# Varying a helical minibinder against Cutinase 4

The target is Cutinase 4 from the fungus *Emericella nidulans*, a member of an enzyme family that hydrolyses the plant polyester cutin.

Target sequence: TGVAYSARQVTPTAPLPRLRGSSTSNDVTDNSGCKELTFIFARGTTEIGNMGTVVGPKVGEALKSLTGNKAAIQGVDYPADAAGNAALGGSGGPKMASLVETALKQCPDTKIVLGGYSQGAMVVHNAASKLSSGQVVGAVTFGDPFKSQKPDNIDQFKTFCASGDPVCLNGANVMAHLSYGNDAQTAAQFLVSAAGL

Starting binder: MKLTKKMRKNMREFLREAIAVLDVFFEKISDEVEMYDEAGDEEKLESAEQIKEYAEDMREALALILKRLQ

The two are predicted to dock like this:
């Protein structure tokens, strides 16, 4: 209750820069047409939609921009509730892995990249264990409690741990855990490069 | 993710350190809440209370993760 209440009260701040996107994206589940790049993202605890607000939409928009609108964007529909932290990514990992399989079935030539923020970062690590090598060409995580571990089966991995963020042991400024929108462009550039595009 | 005993140990140490950092932060923000309340600075009080609640939620999440790695 407190987390949801606090997030709602923080929402009215000034809009972020032009790298805004939708808190819900369903290009894979809607089978919206094949793109050169497919980005599958797991949001953080209590974030809205399936993309959240802190970083997911901004990465999605940056990927579309960098690829000339040739990126499909998909959020992972998982509870992202506080209790789910005890599952260590298990609340969303199977769903994320299933979306990878679906995307490759629909679009065998798409390059798949993953992202995850906070609890969603653990979802990426969990999903990776369920993948075959080569299915996903790159991944990014933000505010990742498991940042010291490279996800299984994914060769290109970059983790973002903001200065001040206690969750990934980079300081004592809890508000840094909300700052990852600032890394969205750099993350998108890494993922496009990992995909060879 | 497949977790070895060494990985679990290192992750527990990481999480204990993160929780300790949050406990220090929690005391600091609690002092700020009290200060703004006494000063009657309602805007800063509301902001500090939201930050304090966020820190509590963050600590609880890390504690859940740590418990699972025991």
């Amino acid at each position: 209750t407190g987390v949801a209440y606090s997030a709602r009260q923080v929402t009215p701040t000034a809009p972020l820069p032009r790298l805004r996107g939708s808190s819900t994206s369903n290009d894979v589940t809607d089978n919206s047409g094949c793109k050169e790049l497919t980005f599958i993202f797991a949001r953080g605890t209590t974030e809205i939609g399936n993309m959240g607000t802190v970083v997911g939409p901004k990465v999605g928009e940056a990927l579309k921009s960098l690829t000339g609108n040739k990126a499909a964007i998909q959020g992972v529909d998982y509870p992202a509730d506080a209790a789910g932290n005890a599952a260590l990514g298990g609340s969303g990992g199977p769903k994320m892995a299933s979306l990878v399989e679906t995307a490759l079935k629909q679009c065998p030539d798409t390059k798949i990249v993953l992202g995850g923020y906070s609890q969603g970062a653990m979802v990426v690590h969990n999903a990776a264990s369920k993948l075959s090598s080569g299915q996903v060409v790159g991944a990014v995580t933000f505010g990742d409690p498991f940042k010291s571990q490279k996800p299984d089966n994914i060769d290109q991995f970059k983790t973002f741990c903001a200065s001040g963020d206690p969750v990934c042991l980079n300081g004592a400024n809890v508000m840094a855990h909300l700052s990852y929108g600032n890394d969205a462009q750099t993350a998108a550039q890494f993922l496009v490069s990992a995909a060879g595009l | 993710m497949k977790l070895t005993k060494k990985m679990r140990k290192n992750m527990r140490e990481f999480l204990r350190e993160a929780i300790a950092v949050l406990d220090v932060f929690f005391e600091k923000i609690s002092d700020e809440v009290e200060m703004y309340d006494e000063a009657g600075d309602e805007e800063k009080l509301e902001s500090a209370e939201q930050i304090k609640e966020y820190a509590e939620d963050m600590r609880e999440a890390l504690a859940l993760i740590l418990k699972r790695l025991q």

The target's site is largely nonpolar. It spans a patch around Asn85, Ala86 and Leu88, a loop bearing Pro145, Phe146 and Gln149, another running from Pro166 to Ala172, and a helix carrying Val174, Met175, His177 and Leu178.

The binder meets this surface with two helices and a short leading loop. It has 70 residues, so higher numbers always belong to the target; lower numbers belong to the binder unless marked otherwise. Every structure here, and every gain, loss or lack of change in binding, comes from computation rather than measurement. Each variant is built on and compared with the baseline, the best design so far.

## 1. M7Q+M58I+R68A

Met7, in the first helix, touches Gln149. In the second, Met58 lies against Pro166, Val167, Val174 and His177, and Arg68 against Ala86 and Leu88. Through M7Q+M58I+R68A, the binder's predicted affinity rises.

Gln7 now hydrogen-bonds to Gln149, Ile58 keeps Val174 and His177, and Ala68 reaches both of arginine's partners. The new hydrogen bond may help, though its effect is not isolated. All three substitutions enter the baseline.

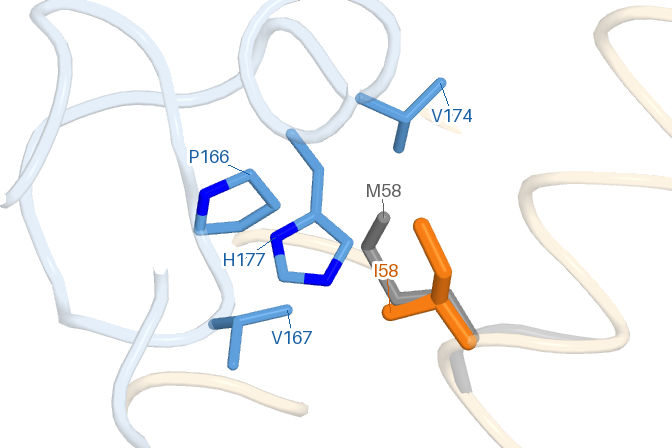
M58I beside Pro166, Val167, Val174 and His177, with the old side chain gray, the new one orange and target residues blue. Only one of the repeated predictions is pictured each time, with dashes for its possible hydrogen bonds; the description keeps to bonds found in a majority of the models.

## 2. M11W+V21W+A55V

Met11 contacts Phe146 and Gln149, Val21 meets Ala172, and Ala55 meets Val174. What M11W+V21W+A55V does to predicted binding is reduce it sharply.

The binder can no longer be placed reliably, so its new contacts are unknown. All three side chains grow, which suggests crowding, and the baseline stays.

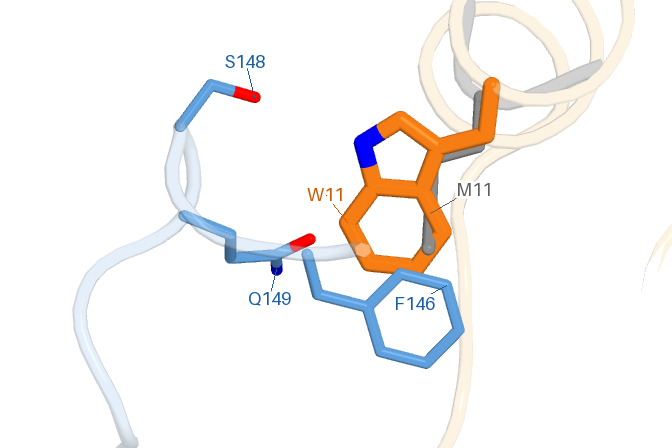
M11W with the target's Phe146, Ser148 and Gln149.

## 3. V21I+Y54G+L64A

Val21 touches Ala172, Tyr54 rests on Val174 and Leu178, and Leu64 meets Asn85 and Ala86. With V21I+Y54G+L64A applied, binding is expected to be much weaker.

Ile21 and Ala64 keep those partners, but Gly54 only grazes Val174, and the binder shifts on the target. Glycine is the likeliest cause, since it removes a broad nonpolar surface and tends to destabilize helices. Nothing is kept.

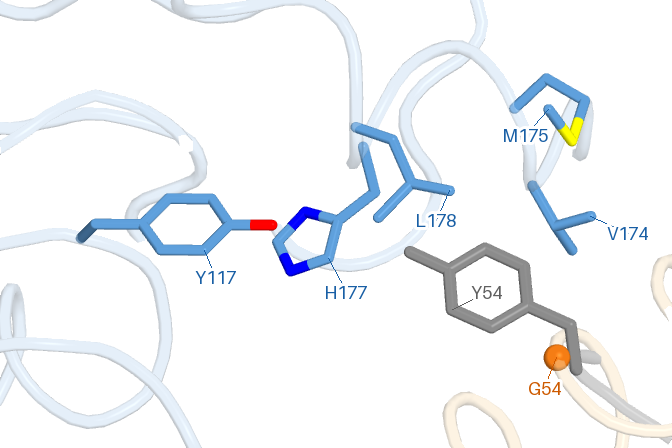
Y54G with the target's Val174, His177 and Leu178.

## 4. M11Q+A18T

Along the first helix, Met11 contacts Phe146 and Gln149, while Ala18 scarcely reaches Pro166 and Leu169. The binder is modified through M11Q+A18T, and its computed affinity rises.

Gln11 stays against Phe146 and hydrogen-bonds to the backbone of Pro145. Thr18 settles onto Pro166 and Leu169, although Phe14 loses its contacts nearby. Satisfying a backbone polar group and filling a small gap could both contribute. The pair joins the baseline.

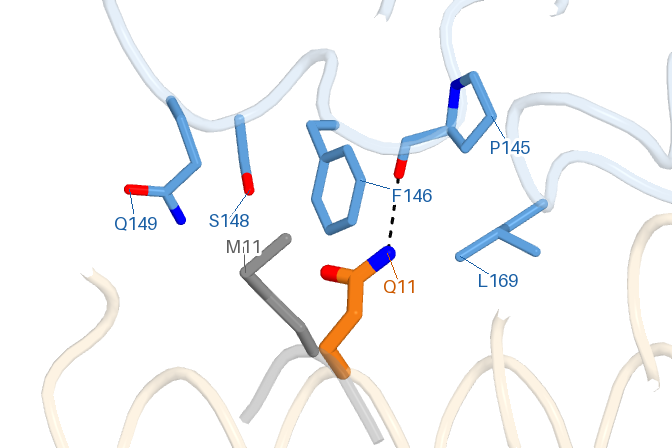
M11Q with the target's Pro145, Phe146 and Gln149.

## 5. Y54F+L64A

Tyr54 touches Val174, Leu178 and the target's Thr1; Leu64 touches Asn85 and Ala86. Relative to the baseline, Y54F+L64A does essentially nothing to predicted binding.

Phe54 retains Val174 and Leu178 and reaches His177 and the target's Gly2 and Tyr5, while Ala64 keeps both neighbours. The tyrosine hydroxyl and the leucine's length appear dispensable, but the baseline is unchanged.

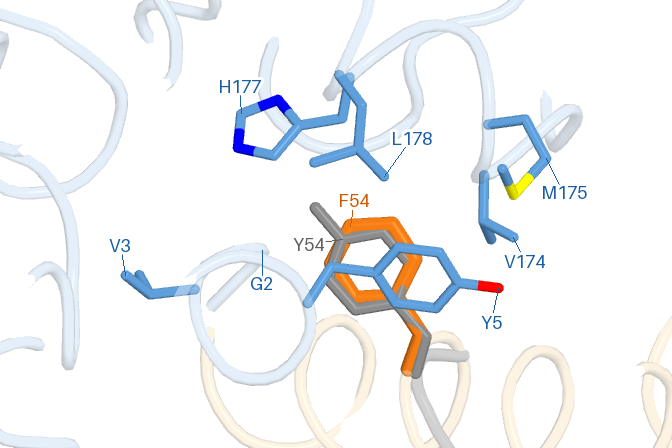
Y54F with the target's Tyr5, Val174, His177 and Leu178.

## 6. Q50R+I65M

Gln50 has no lasting target contact, whereas Ile65 nestles among Asn85, Leu88, Met122 and Pro145. With Q50R+I65M applied, modelled binding is reduced.

Arg50 finds no steady partner, and Met65 keeps the same neighbours. Farther off, Met1 loses a backbone hydrogen bond to Ser129. The local contacts do not explain the decline, though flexible methionine may suit this pocket less than branched isoleucine. Neither is retained.

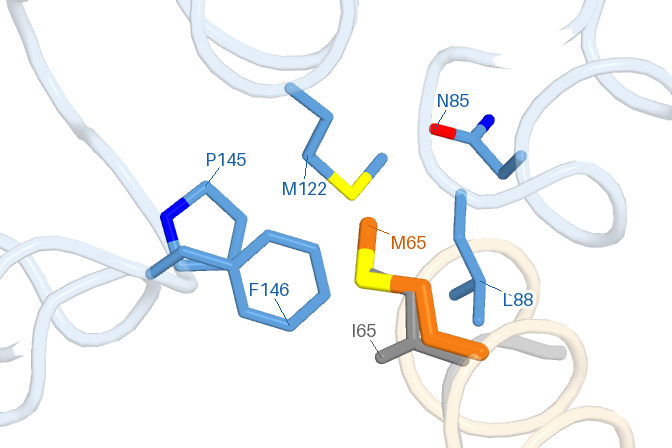
I65M with the target's Asn85, Leu88, Met122 and Pro145.

## 7. Q11W+F25I+A68V

Gln11 bonds to Pro145's backbone and touches Phe146, Phe25 brushes Ala172, and Ala68 sits against Ala86 and Leu88. Through Q11W+F25I+A68V, predicted affinity falls steeply.

No dependable binding arrangement emerges, and the variant is dropped. Tryptophan at position 11 also appears in variant 2, hinting that it fits poorly beside this loop, though both variants carry other substitutions.

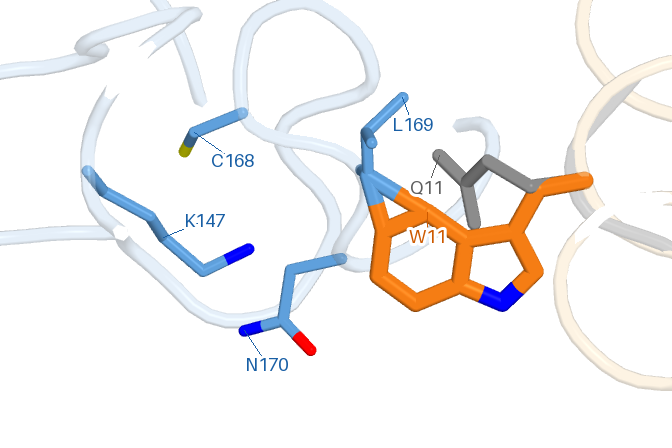
Q11W, with the old binder laid onto the new pose, near the target's Lys147, Cys168 and Leu169.

## 8. T18Y+I51W

Thr18 lies against Pro166 and Leu169, and Ile51 lightly touches Val174 and Met175. What T18Y+I51W does to computed binding is weaken it greatly.

The binder's position becomes uncertain. A space that accommodates threonine may be too shallow for tyrosine, although the tryptophan could also be responsible. The baseline stands.

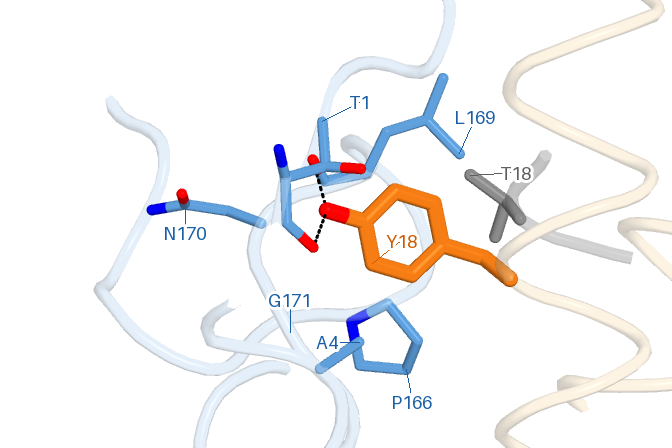
T18Y with the target's Pro166, Leu169 and Gly171.

## 9. I58F+L62F+A68Y

On the second helix, Ile58 contacts Pro166, Val167 and Val174, Leu62 meets Pro166, and Ala68 meets Ala86 and Leu88. With I58F+L62F+A68Y applied, binding is predicted to be far poorer.

The modelled complex is too uncertain to read contacts from. Three new aromatic rings on one helical face plausibly hold it away from the target, and none is kept.

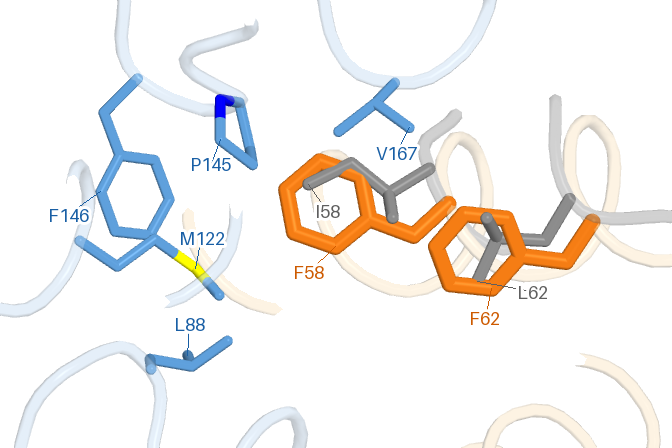
I58F+L62F, with the old binder laid onto the new pose, near the target's Leu88, Phe146 and Val167.

## 10. A55W+A68F+L69V

Ala55 faces Val174, Ala68 touches Ala86 and Leu88, and Leu69 touches Phe146. The binder is altered through A55W+A68F+L69V, and its predicted affinity plunges.

There is no trustworthy placement on the target. Both alanines already reach the surface, so large rings there probably lack room; shortening Leu69 may add to the cost. The variant is set aside.

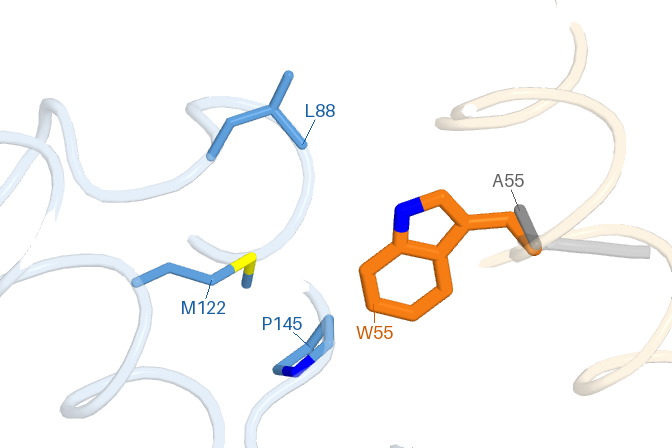
A55W, with the old binder laid onto the new pose, near the target's Leu88, Met122 and Pro145.

## 11. Q50F+I51Q+A55G

Gln50 lacks a stable partner, Ile51 skims Val174 and Met175, and Ala55 rests on Val174. What Q50F+I51Q+A55G does to predicted binding is improve it.

Phe50 covers Met175 and Leu178, Gln51 lies against Val174 and Met175, and Gly55 makes only slight contact with Val174. Phe25 also gains Val174, and Tyr54 gains His177. Burying more of this nonpolar target helix is a reasonable explanation, though no single substitution can be credited. All three are carried forward.

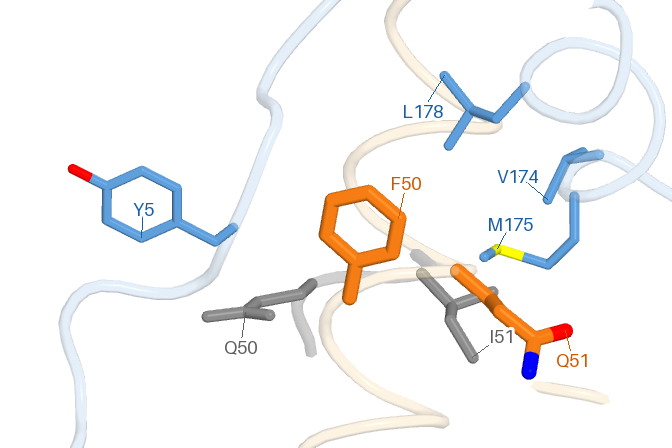
Q50F+I51Q with the target's Val174, Met175 and Leu178.

## 12. M1K+L62F+A68V

Met1, in the leading loop, contacts His125, Phe146 and Gln149. Leu62 just reaches Pro166, Val167 and Leu169, and Ala68 meets Ala86 and Leu88. With M1K+L62F+A68V applied, expected binding is greatly reduced.

The binder finds no well-defined position. Lysine brings charge to a partly aromatic patch and the other substitutions add bulk, so either effect could be responsible. The baseline remains.

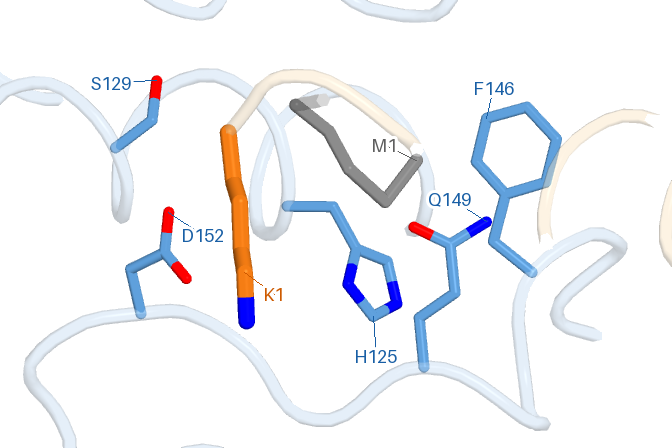
M1K with the target's His125, Phe146 and Gln149.

## 13. Q11M+Y54S+A61N

Gln11 engages Pro145 and Phe146, Tyr54 covers Val174, His177 and Leu178, and Ala61 touches Asn85. Through Q11M+Y54S+A61N, computed affinity falls sharply.

Met11 keeps Phe146 but lacks the backbone hydrogen bond, and Ser54 only brushes Leu178. Asn61 hydrogen-bonds to Asn85, and Asp57 forms a salt bridge with the target's Arg8, yet these additions apparently cannot compensate. As in variant 3, a small residue at position 54 accompanies a large loss. Nothing is adopted.

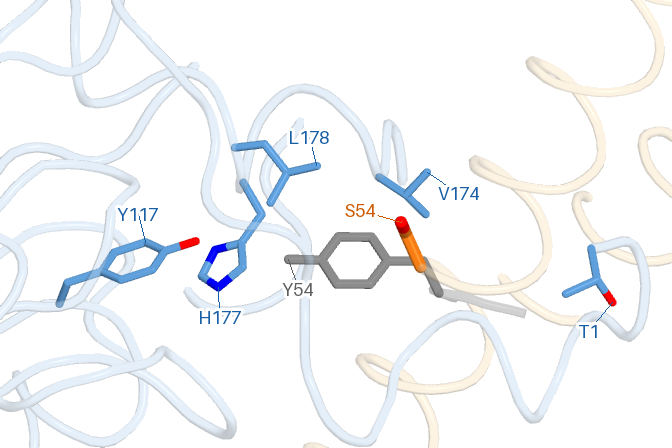
Y54S with the target's Val174, His177 and Leu178.

## 14. I58V+A61N

Ile58 sits among Pro166, Val167 and Val174, and Ala61 adjoins Asn85. The effect of I58V+A61N on modelled binding is to reduce it.

Asn61 again hydrogen-bonds to Asn85, while Val58, one carbon smaller than isoleucine, keeps only a faint contact with Val167. Lost packing may outweigh the new bond, whose polar partners must first shed water. Both substitutions are discarded.

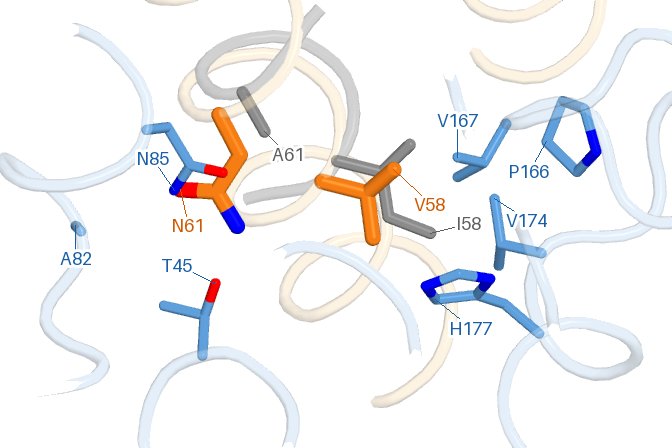
I58V+A61N with the target's Asn85, Pro166, Val167 and Val174.

## 15. E46A+Y54L

Glu46, in the second helix, makes no persistent target contact; Tyr54 touches Val174, His177 and Leu178. With E46A+Y54L applied, predicted binding is roughly maintained.

Ala46 stays unengaged, Leu54 holds Val174 and Leu178, and Ile58 picks up His177. Together with the phenylalanine, glycine and serine variants, this suggests that position 54 needs nonpolar bulk, aromatic or not. The baseline keeps Glu46 and Tyr54.

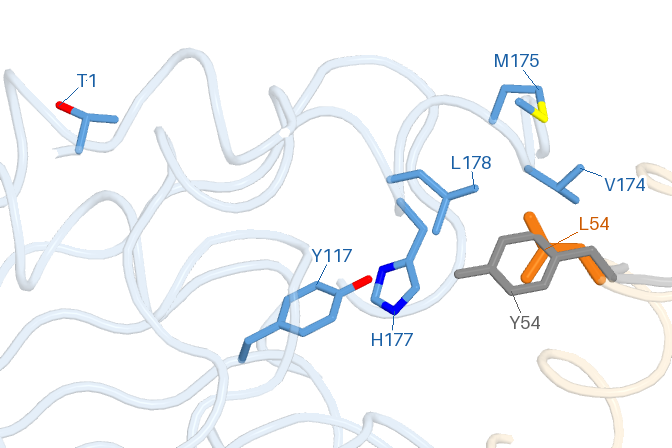
Y54L with the target's Val174, His177 and Leu178.

## 16. L3Y+Q11V+Q51W

Leu3 contacts Phe146 and Gln149, Gln11 engages Pro145 and Phe146, and Gln51 meets Val174 and Met175. The binder is changed through L3Y+Q11V+Q51W, and its predicted affinity drops far below the baseline's.

Tyr3 preserves its partners, but Val11 loses the hydrogen bond and merely grazes Leu169. Trp51 adds Leu178 while Phe50 loses Met175 and Leu178, suggesting that the neighbouring rings compete for one surface. None is kept.

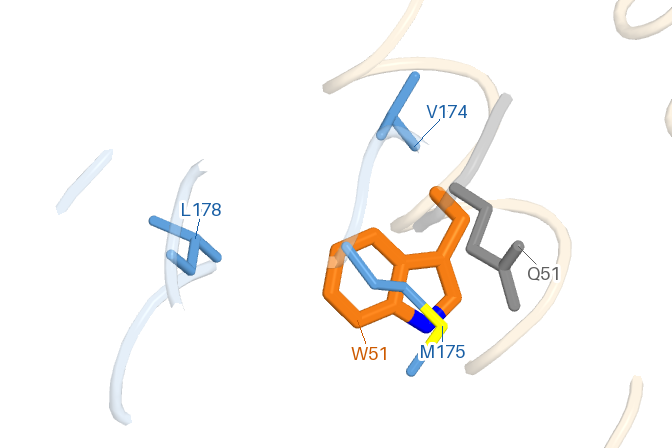
Q51W with the target's Val174, Met175 and Leu178.

## 17. Q11L+F25K+I65L

Gln11 bonds to Pro145's backbone beside Phe146, Phe25 touches Val174, and Ile65 contacts Asn85, Leu88, Met122 and Pro145. What Q11L+F25K+I65L does to computed binding is reduce it severely.

No reliable complex results, so the reasons are tentative. Leu11 cannot make glutamine's hydrogen bond, Lys25 puts charge near a nonpolar surface, and Leu65 offers the pocket a different shape. The baseline holds.

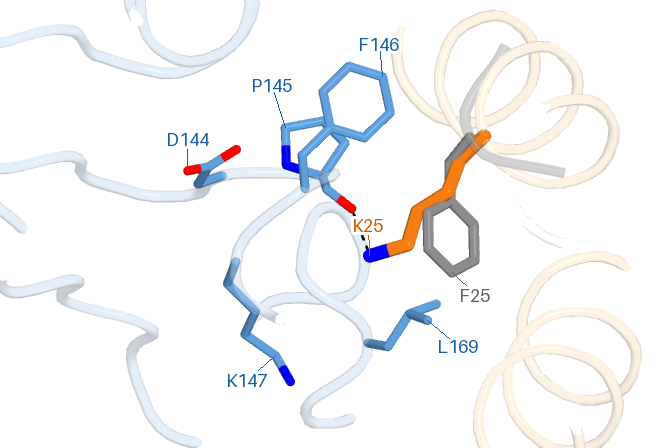
F25K, with the old binder laid onto the new pose, near the target's Asp144, Phe146 and Lys147.

## 18. L3E+E46T

Leu3 lies against Phe146 and Gln149, while Glu46 has no regular partner. With L3E+E46T applied, binding is expected to weaken.

Glu3 hydrogen-bonds to Gln149 but gives up Phe146, as does Leu69. Thr46 remains unengaged, and its position tolerates alanine in variant 15, so uncovering Phe146 seems the likelier cause. Neither substitution is retained.

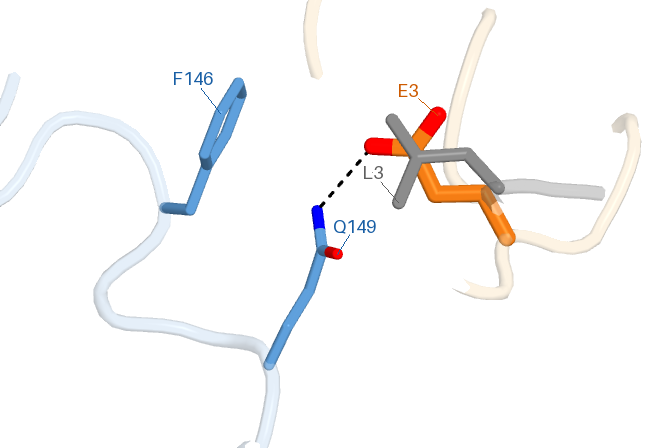
L3E with the target's Phe146 and Gln149.

## The resulting design

Variant 11 is the best overall, with predicted binding far better than the starting binder's. It carries M7Q+M11Q+A18T+Q50F+I51Q+A55G+M58I+R68A.

Final binder: MKLTKKQRKNQREFLRETIAVLDVFFEKISDEVEMYDEAGDEEKLESAEFQKEYGEDIREALALILKALQ

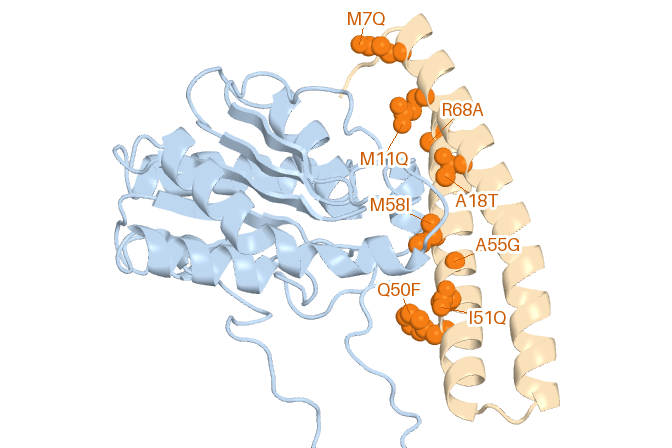
The whole final complex, with the target pale blue, the binder pale orange and side chains that differ from the start as orange spheres.

## What this target wants from a binder

The predictions favor closely fitted nonpolar contacts along the second helix: phenylalanine at position 50 over Met175 and Leu178, tyrosine, phenylalanine or leucine at 54 beside Val174, and isoleucines at 58 and 65, against Pro166 and Leu88 respectively. Small residues suit positions 55, 61 and 68.

Elsewhere they favor Met1 and Leu3 covering Phe146, a compact threonine at 18, and glutamines at 7 and 11 that hydrogen-bond to Gln149 and the Pro145 backbone.

Because the substitutions come in groups, these preferences are inferences. They argue against shrinking positions 54 or 58, replacing Gln11, putting charge at 1, 3 or 25, and crowding large rings into 18, 51, 55, 58, 62 or 68. An extra hydrogen bond is a doubtful bargain where it uncovers the target's nonpolar surface.